Q: Which surface of the target does the binder cover?

A: The target is a bacterial 2-amino-4-hydroxy-6-hydroxymethyldihydropteridine pyrophosphokinase. The binder, an antibody Fv, covers one face of a helix, the stretch of chain following it, and the C-terminus. All structures and outcomes here are computed predictions, not measurements.

Q: Here is the target: MSEAMEEKNVKEVALSLGSNVGDSYQTLLSSLKDLSRFVDDMKVSSFYRTDPMDMKYQPDFINLVVAGKTSISPDTLLKKVNSVEKKYGRARSIKYGPRTLDIDIILFGSEIVKRDDLVIPHPAFRRRLFVIEPLAEIAPEMKDPVDGKEVHEILKEARARFSNRIEKL

And the starting antibody: VH: QVQLVQSGAEVKKPGSSVKVSCKASGGTSRNSFFSWVRQAPGQGLEWMGGIVPVPGIINYAQKFQGRVTITADESTSTAYMELSSLRSEDTAVYYCARNDFVKNFSFAFDIWGQGTMVTVSS VL: DIQMTQSPSTLSASVGDRVTITCRASQSIDKFLAWYQQKPGKAPKLLIYKASSLQSGVPSRFSGSGSGTEFTLTISSLQPDDFATYYCQQYEDSPFTFGGGTKVEIK

The predicted pose of the binder on its target:
């Protein structure tokens, strides 16, 4: 069947983006365009604001999550994500200053990867409301391959366990 | 399902301003890109600028910088475009257009308003 | 600003013809190109986004291809409803410029 052949190498992916330096909203929007070069059918969550835990001199983080499809490998995805981060890492413009952009690979189909340079699912995502809340907004039925739980279930459990302040913008 | 309904046609004198509204009905998305595109009689399409209403990120085409103001009122799901210091060459149909980032991230426009004719004559 | 050059500016065709419209960017726009259809007195309608992705509700006789600087819109078998003006638009970089348009007329 042509449908089966069309889906053969396509995987659903989830990426988490965060920024708390400079023009965070513009940085996130610009990076979304760059991610869309290699992530297809991209859905983008609302922006979320979170408190920077334990860091009294940092502004709040602005976070969002992307869900989409890709036919590239986890290794290639990591390289492309790192390239996008590097593009926005140290700004050369004084007006916009240095910017920090963090992009984490949260989920990659049903793949489980455990390497020094790449762990999928992201090892911390299940305790991060700033990942789970936005991910549940756009992909509530996406599954954690480790235990088969859907993101909406993971969110329910995380809300019961964690009280980090998070605001949907 | 979602429709963009624009304010009605306007006739203006040179040097005055016009403000066109664009109301989204049948749904709303906080993560949308609204743009204004104009078309002079017999001419092509010209992008003027756009806004992501939440959190209010605005971009203007350089040609219109200083004359155009784009705003949004999230509570009424309405975007606005105001063009000042009008000239006869600003006579055009002004369209609002939108893309919903939650459905499919793009700066291409999947929904358009009906257009607002603005005529600038002395 | 990125200049978008469409060709041809006018095209005469018959129902059933294969129609091809091209759009060239003055610099690379990757795949960030859209195609629109516009009929007289009406707003444009999105046909293709990201160079080759068909918008929901658009007939499959429309297809797009290309990347970088050269792009094409193809109508595999022209229908009476397809006589219109077609515009490409880049959205790689602001301002998001349009091509000059291609009017497809009845032969």
């Amino acid at each position: 069947m042509s449908e089966a052949m069309e889906e053969k190498n396509v995987k659903e992916v989830a990426l988490s983006l965060g920024s708390n330096v400079g023009d965070s909203y513009q940085t996130l929007l610009s990076s979304l365009k760059d991610l869309s070069r290699f992530v297809d059918d991209m859905k983008v969550s609302s922006f979320y604001r979170t408190d920077p835990m334990d860091m009294k001199y940092q502004p709040d983080f602005i976070n969002l999550v992307v869900a989409g499809k890709t036919s590239i490998s986890p290794d290639t995805l990591l390289k492309k994500v790192n390239s996008v981060e590097k593009k926005y890492g140290r700004a050369r413009s004084i007006k916009y200053g240095p910017r920090t952009l963090d992009i984490d690979i949260i989920l990659f189909g049903s793949e489980i990867v455990k390497r020094d340079d790449l762990v999928i699912p992201h090892p911390a995502f299940r305790r991060r409301l700033f990942v789970i809340e936005p991910l549940a907004e756009i992909a509530p039925e996406m599954k954690d391959p480790v235990d088969g739980k859907e993101v909406h279930e993971i969110l329910k459990e995380a809300r019961a366990r964690f009280s980090n302040r998070i605001e949907k913008l | 399902q979602v429709q963009l309904v624009q304010s009605g046609a306007e006739v203006k004198k040179p040097g005055s301003s016009v403000k066109v509204s664009c109301k989204a009905s049948g749904g709303t998305s906080r993560n949308s890109f609204f743009s204004w595109v104009r078309q002079a009689p017999g001419q092509g399409l010209e992008w003027m600028g756009g806004i992501v209403p939440v959190p209010g990120i605005i971009n203007y085409a350089q040609k219109f910088q200083g004359r155009v103001t784009i705003t949004a009122d999230e509570s009424t799901s309405t975007a606005y475009m105001e063009l000042s210091s009008l000239r006869s060459e600003d006579t055009a149909v002004y369209y609002c257009a939108r893309n919903d980032f939650v459905k499919n991230f793009s700066f291409a426009f999947d929904i358009w308003g009906q257009g607002t004719m603005v005529t600038v004559s002395s | 600003d990125i200049q978008m050059t469409q060709s041809p500016s006018t095209l005469s065709a018959s129902v059933g013809d294969r129609v091809t419209i091209t759009c060239r960017a003055s610099q690379s726009i990757d795949k960030f190109l859209a195609w629109y259809q516009q009929k007289p007195g009406k707003a444009p309608k999105l046909l293709i986004y990201k160079a080759s992705s068909l918008q929901s509700g658009v007939p499959s006789r429309f297809s797009g291809s290309g990347s970088g600087t050269e792009f094409t819109l193809t109508i595999s078998s022209l229908q009476p409803d397809d006589f219109a003006t077609y515009y490409c638009q880049q959205y790689e970089d602001s301002p998001f410029t349009f091509g000059g348009g291609t009017k497809v007329e009845i032969k």

How are residues named?

A: Numbering is sequential along each chain. Antibody residues carry HC for heavy chain or LC for light chain; unprefixed residues are the target's. The reference is the best design so far, initially the starting antibody.

Q: What does HC Val102Ala, in CDR-H3, do?

A: Predicted affinity rises, and this mutant becomes the reference. Valine grazes the target's Lys43, Val44 and Ile138; alanine grazes only the first two. HC Asn31 gains a hydrogen bond to the Val44 backbone, while HC Phe105 loses its packing against Ser36. The smaller side chain may let the loops settle closer to that backbone.

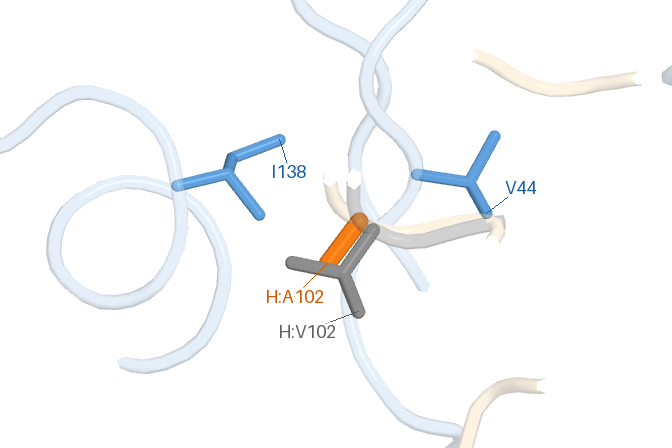
HC Val102Ala near the target's Val44 and Ile138, with the old side chain gray, the new one orange and target residues blue. Throughout, dashed lines are the polar contacts of just the one model drawn; the text goes by what most predictions agree on, which may be fewer bonds.

Q: What about HC Arg30Gly with HC Asn31Lys, in CDR-H1?

A: Computed binding goes down sharply. Glycine gives up arginine's light touch on Leu169. Lysine lies against Ser45 and Ser46 and forms a salt bridge with Glu137, but asparagine's hydrogen bonds to the Val44 and Ser45 backbone disappear. The new charge pair does not rescue the mutant, and either edit could be responsible.

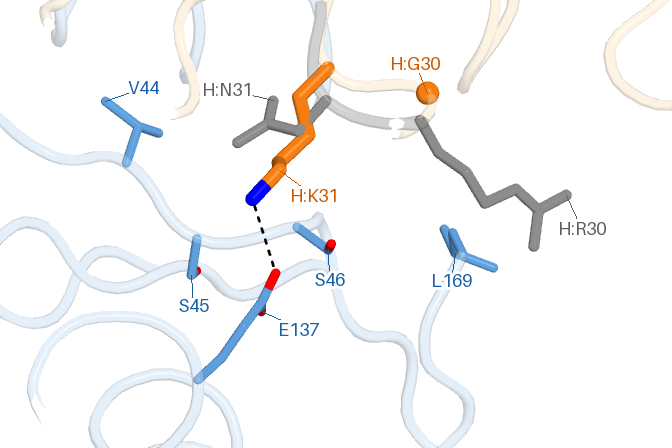
HC Arg30Gly and HC Asn31Lys with the target's Val44, Ser45, Ser46, Glu137 and Leu169.

Q: And HC Val54Ile, HC Pro55Ala, HC Phe105Met and LC Phe32Tyr together?

A: This is a far poorer predicted binder. In the reference, HC Val54 meets Leu169, HC Pro55 meets Tyr25 and Phe47, and LC Phe32 meets Lys33 and Arg37. HC Phe105 nestles among Leu32, Lys33, Met42 and Val44. The mutant cannot be placed reliably on the target, so its contacts cannot explain the drop.

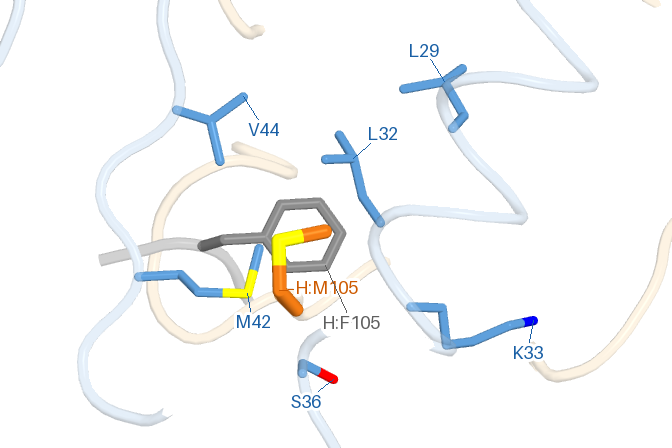
HC Phe105Met with the target's Leu29, Leu32, Lys33, Ser36, Met42 and Val44.

Q: How does HC Phe105Gly fare alone?

A: Predicted affinity falls. Glycine only brushes Lys33, Ser36 and Met42, losing the ring's packing and the backbone hydrogen bond to Met42. HC Phe101 also loses its backbone bond to Val44. New contacts appear with Gln26, Leu29 and Phe47 but do not compensate. The large nonpolar ring probably anchors CDR-H3 where its backbone can pair with the target's.

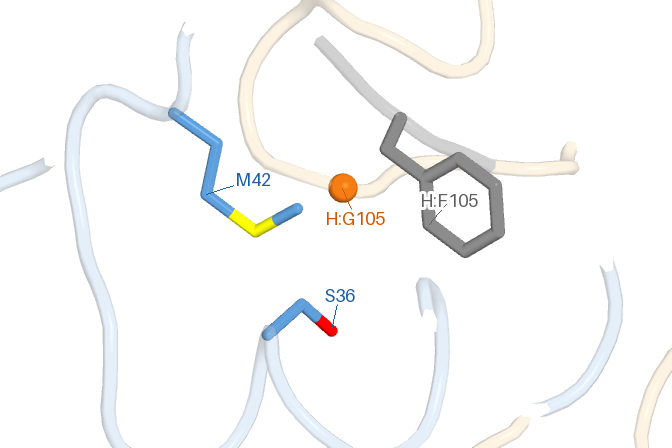
HC Phe105Gly near the target's Ser36 and Met42, with the old binder laid onto the new pose.

Q: What happens with HC Phe34Ile and HC Pro55Gly?

A: Computed binding goes up, and both edits enter the reference. HC position 34 has no lasting contact with either side chain. In CDR-H2, glycine gives up proline's packing against Tyr25 and Phe47, just skimming Tyr25. However, HC Val54 now reaches Phe47, and HC Phe101 and HC Phe107 reach Leu29. The loops may fit this hydrophobic patch better, though neither edit can be credited alone.

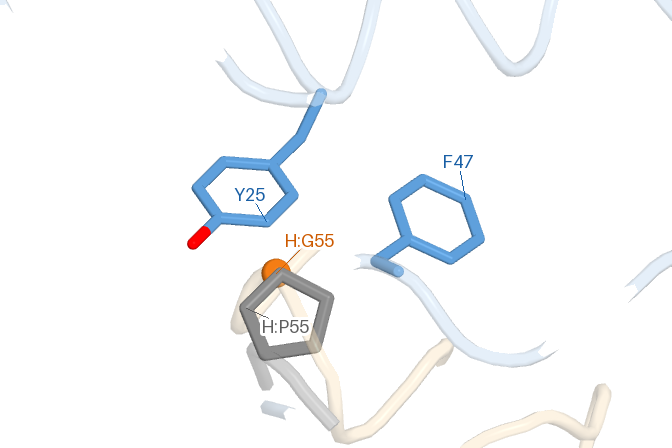
HC Pro55Gly beside the target's Tyr25 and Phe47.

Q: What of HC Phe33Tyr, HC Val54Phe, HC Gly55Pro and HC Ala102Arg?

A: The mutant is a poorer predicted binder. HC position 33 stays off the target, HC Phe54 keeps valine's partners, and proline presses against Tyr25. Arginine hydrogen-bonds to Ser46 and pairs with Glu137, but also approaches the positive Lys168. HC Asn31 loses both bonds to the target backbone, and HC Phe107 leaves Leu29. Crowding or repulsion could contribute, but no edit is isolated.

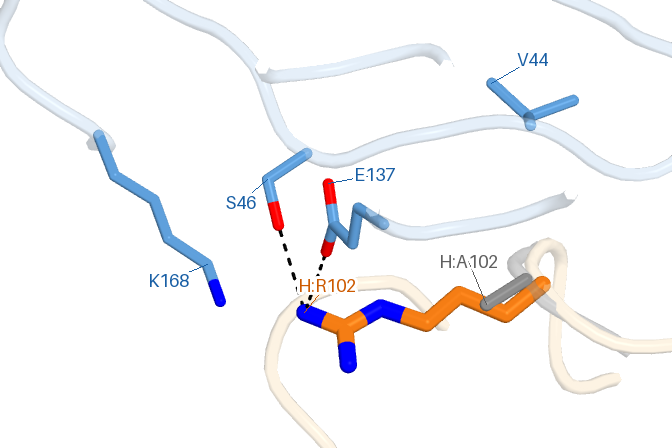
HC Ala102Arg with the target's Val44, Ser46, Glu137 and Lys168.

Q: How about HC Asn31Thr with HC Lys103Ile?

A: Predicted affinity holds about level, so the reference stands. Threonine lacks asparagine's bonds to the Val44 and Ser45 backbone but rests against Ser46 and Phe47, perhaps an even trade. Isoleucine, like lysine, only skims Met42 and Lys43.

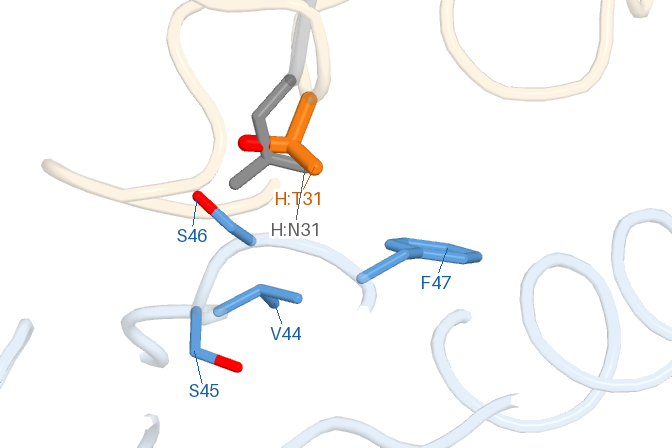
HC Asn31Thr with the target's Val44, Ser45, Ser46 and Phe47.

Q: And HC Asn31Gly, HC Ile57Asp, HC Ala102Val and HC Phe105His?

A: Predicted affinity falls steeply. No dependable binding geometry emerges, so the new contacts are unknown. Glycine removes a hydrogen-bonding side chain, valine reverses the earlier edit, and histidine makes the anchoring ring more polar. Aspartate puts a charge where isoleucine lies against Tyr25, Gln26 and Leu29, a largely nonpolar setting. Any of these might contribute.

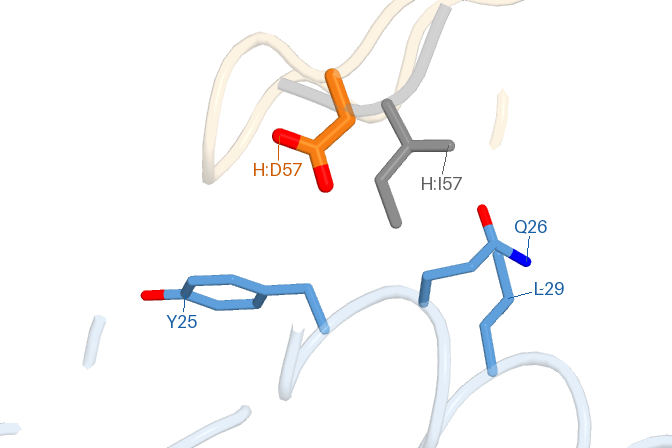
HC Ile57Asp near the target's Tyr25, Gln26 and Leu29, with the mutant laid onto the earlier design's pose.

Q: What does HC Lys103Ile do by itself?

A: Computed binding is essentially unchanged, and the edit is not kept. Both side chains have only glancing contact with Met42 and Lys43, which may be why charge matters little here.

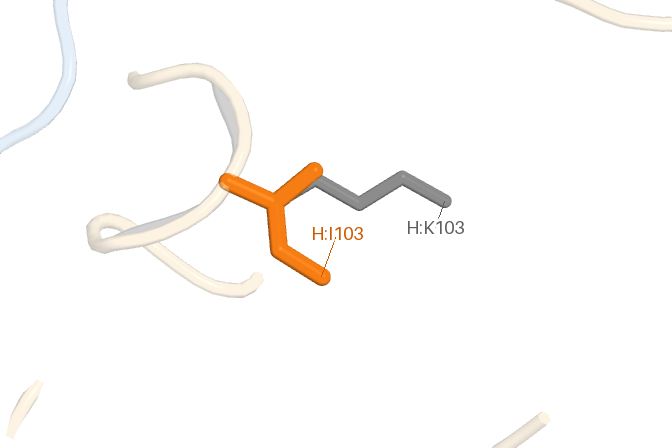
HC Lys103Ile, with no target residue close enough to be drawn.

Q: What if HC Lys103Ile comes with HC Thr28Ile, HC Ala108Ser and HC Asp110Pro?

A: That gives a better predicted binder, and all four edits join the reference. HC Ile103 still just brushes Met42 and Lys43, and the other three positions make no consistent target contact before or after. Contacts do not explain the gain; an effect on loop shape is possible.

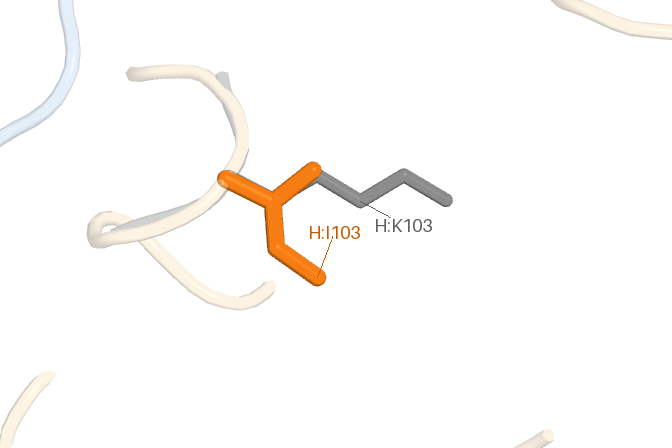
HC Lys103Ile, shown without target residues because none is near enough.

Q: What about LC Asp30Ser, in CDR-L1?

A: Predicted affinity hardly moves, leaving the reference as it is. Aspartate's salt bridge with Arg37 becomes a hydrogen bond from serine, so a neutral polar partner seems sufficient.

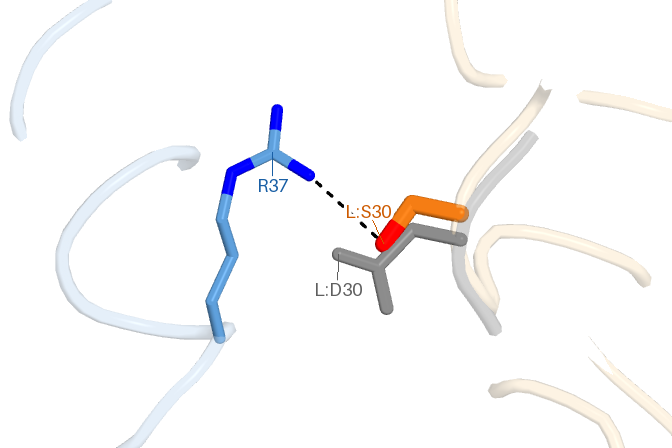
LC Asp30Ser beside the target's Arg37.

Q: And HC Phe105Ser with LC Phe32Leu?

A: Computed binding goes down a long way. Of the HC ring's five packing partners, serine keeps only Met42, and the backbone bond there is lost. Leucine merely grazes Ser36 and Arg37, whereas the LC ring lies against Arg37. HC Asn31 and HC Phe101 lose their bonds to Val44, though HC Phe107 gains contact with Lys33. This fits the anchoring role inferred for HC Phe105, but the LC edit may share the cost.

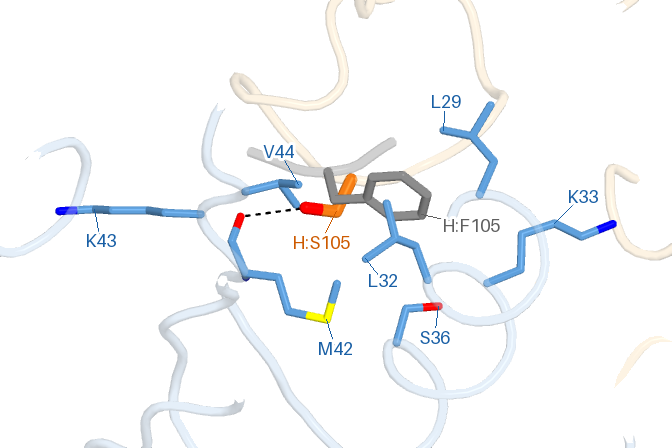
HC Phe105Ser with the target's Leu29, Leu32, Lys33, Ser36, Met42, Lys43 and Val44.

Q: How does LC Lys50Val, in CDR-L2, compare?

A: It is about as good a predicted binder, and is not adopted. Valine loses lysine's salt bridge with Asp40 and its hydrogen bond to the Ser36 backbone. LC Lys31 takes over both, which probably cushions the loss.

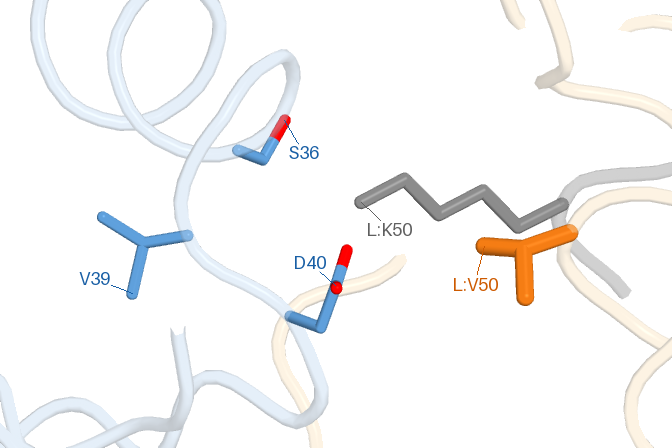
LC Lys50Val near the target's Ser36, Val39 and Asp40.

Q: What does HC Asn31Val do?

A: Computed binding stays about the same, so asparagine remains. Valine cannot make the side-chain hydrogen bonds, but it keeps contact with Ser46 and Phe47 and adds packing against Val44. As with threonine, a compact side chain seems to suffice without those bonds.

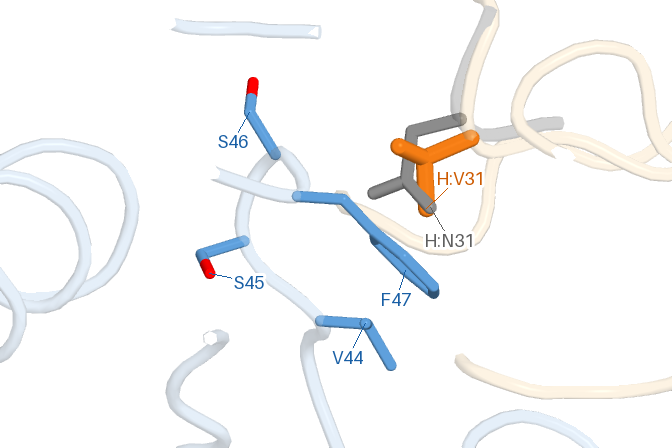
HC Asn31Val with the target's Val44, Ser45, Ser46 and Phe47.

Q: Which design is best overall?

A: The one carrying HC Thr28Ile, Phe34Ile, Pro55Gly, Val102Ala, Lys103Ile, Ala108Ser and Asp110Pro, with the LC unchanged. Its predicted affinity is far above the starting antibody's, and its interface is modelled with confidence.

Its sequence is: VH: QVQLVQSGAEVKKPGSSVKVSCKASGGISRNSFISWVRQAPGQGLEWMGGIVPVGGIINYAQKFQGRVTITADESTSTAYMELSSLRSEDTAVYYCARNDFAINFSFSFPIWGQGTMVTVSS VL: DIQMTQSPSTLSASVGDRVTITCRASQSIDKFLAWYQQKPGKAPKLLIYKASSLQSGVPSRFSGSGSGTEFTLTISSLQPDDFATYYCQQYEDSPFTFGGGTKVEIK

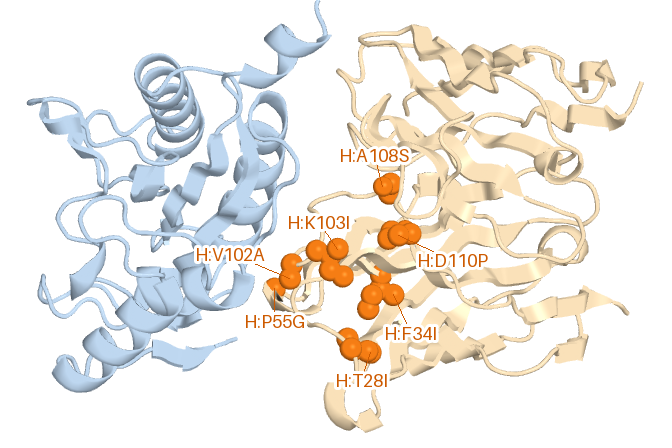
The whole final complex, target pale blue and binder pale orange, with side chains that differ from the start as orange spheres.

Q: What does this target want from a binder?

A: The predictions favor a large aromatic ring at HC 105, set among Leu32, Lys33, Ser36, Met42 and Val44, with CDR-H3 bonding to the Met42 and Val44 backbone. Nonpolar HC Val52, HC Val54 and HC Ile57 cover the patch formed by Tyr25, Leu29, Phe47 and Leu169. Alanine suits HC 102, and asparagine, threonine or valine suits HC 31. Glycine at HC 55 is favored, though seen only alongside HC Ile34.

In the best design, LC Phe32 rests against Arg37 and LC Glu92 pairs with Lys33 and Arg37. A polar residue at LC 30 and a lysine within reach of Asp40 complete the rim.

The predictions most clearly discourage stripping the ring from HC 105. Long positive side chains at HC 31 or HC 102, and aspartate at HC 57, also look risky, although each appears only in combination with other edits.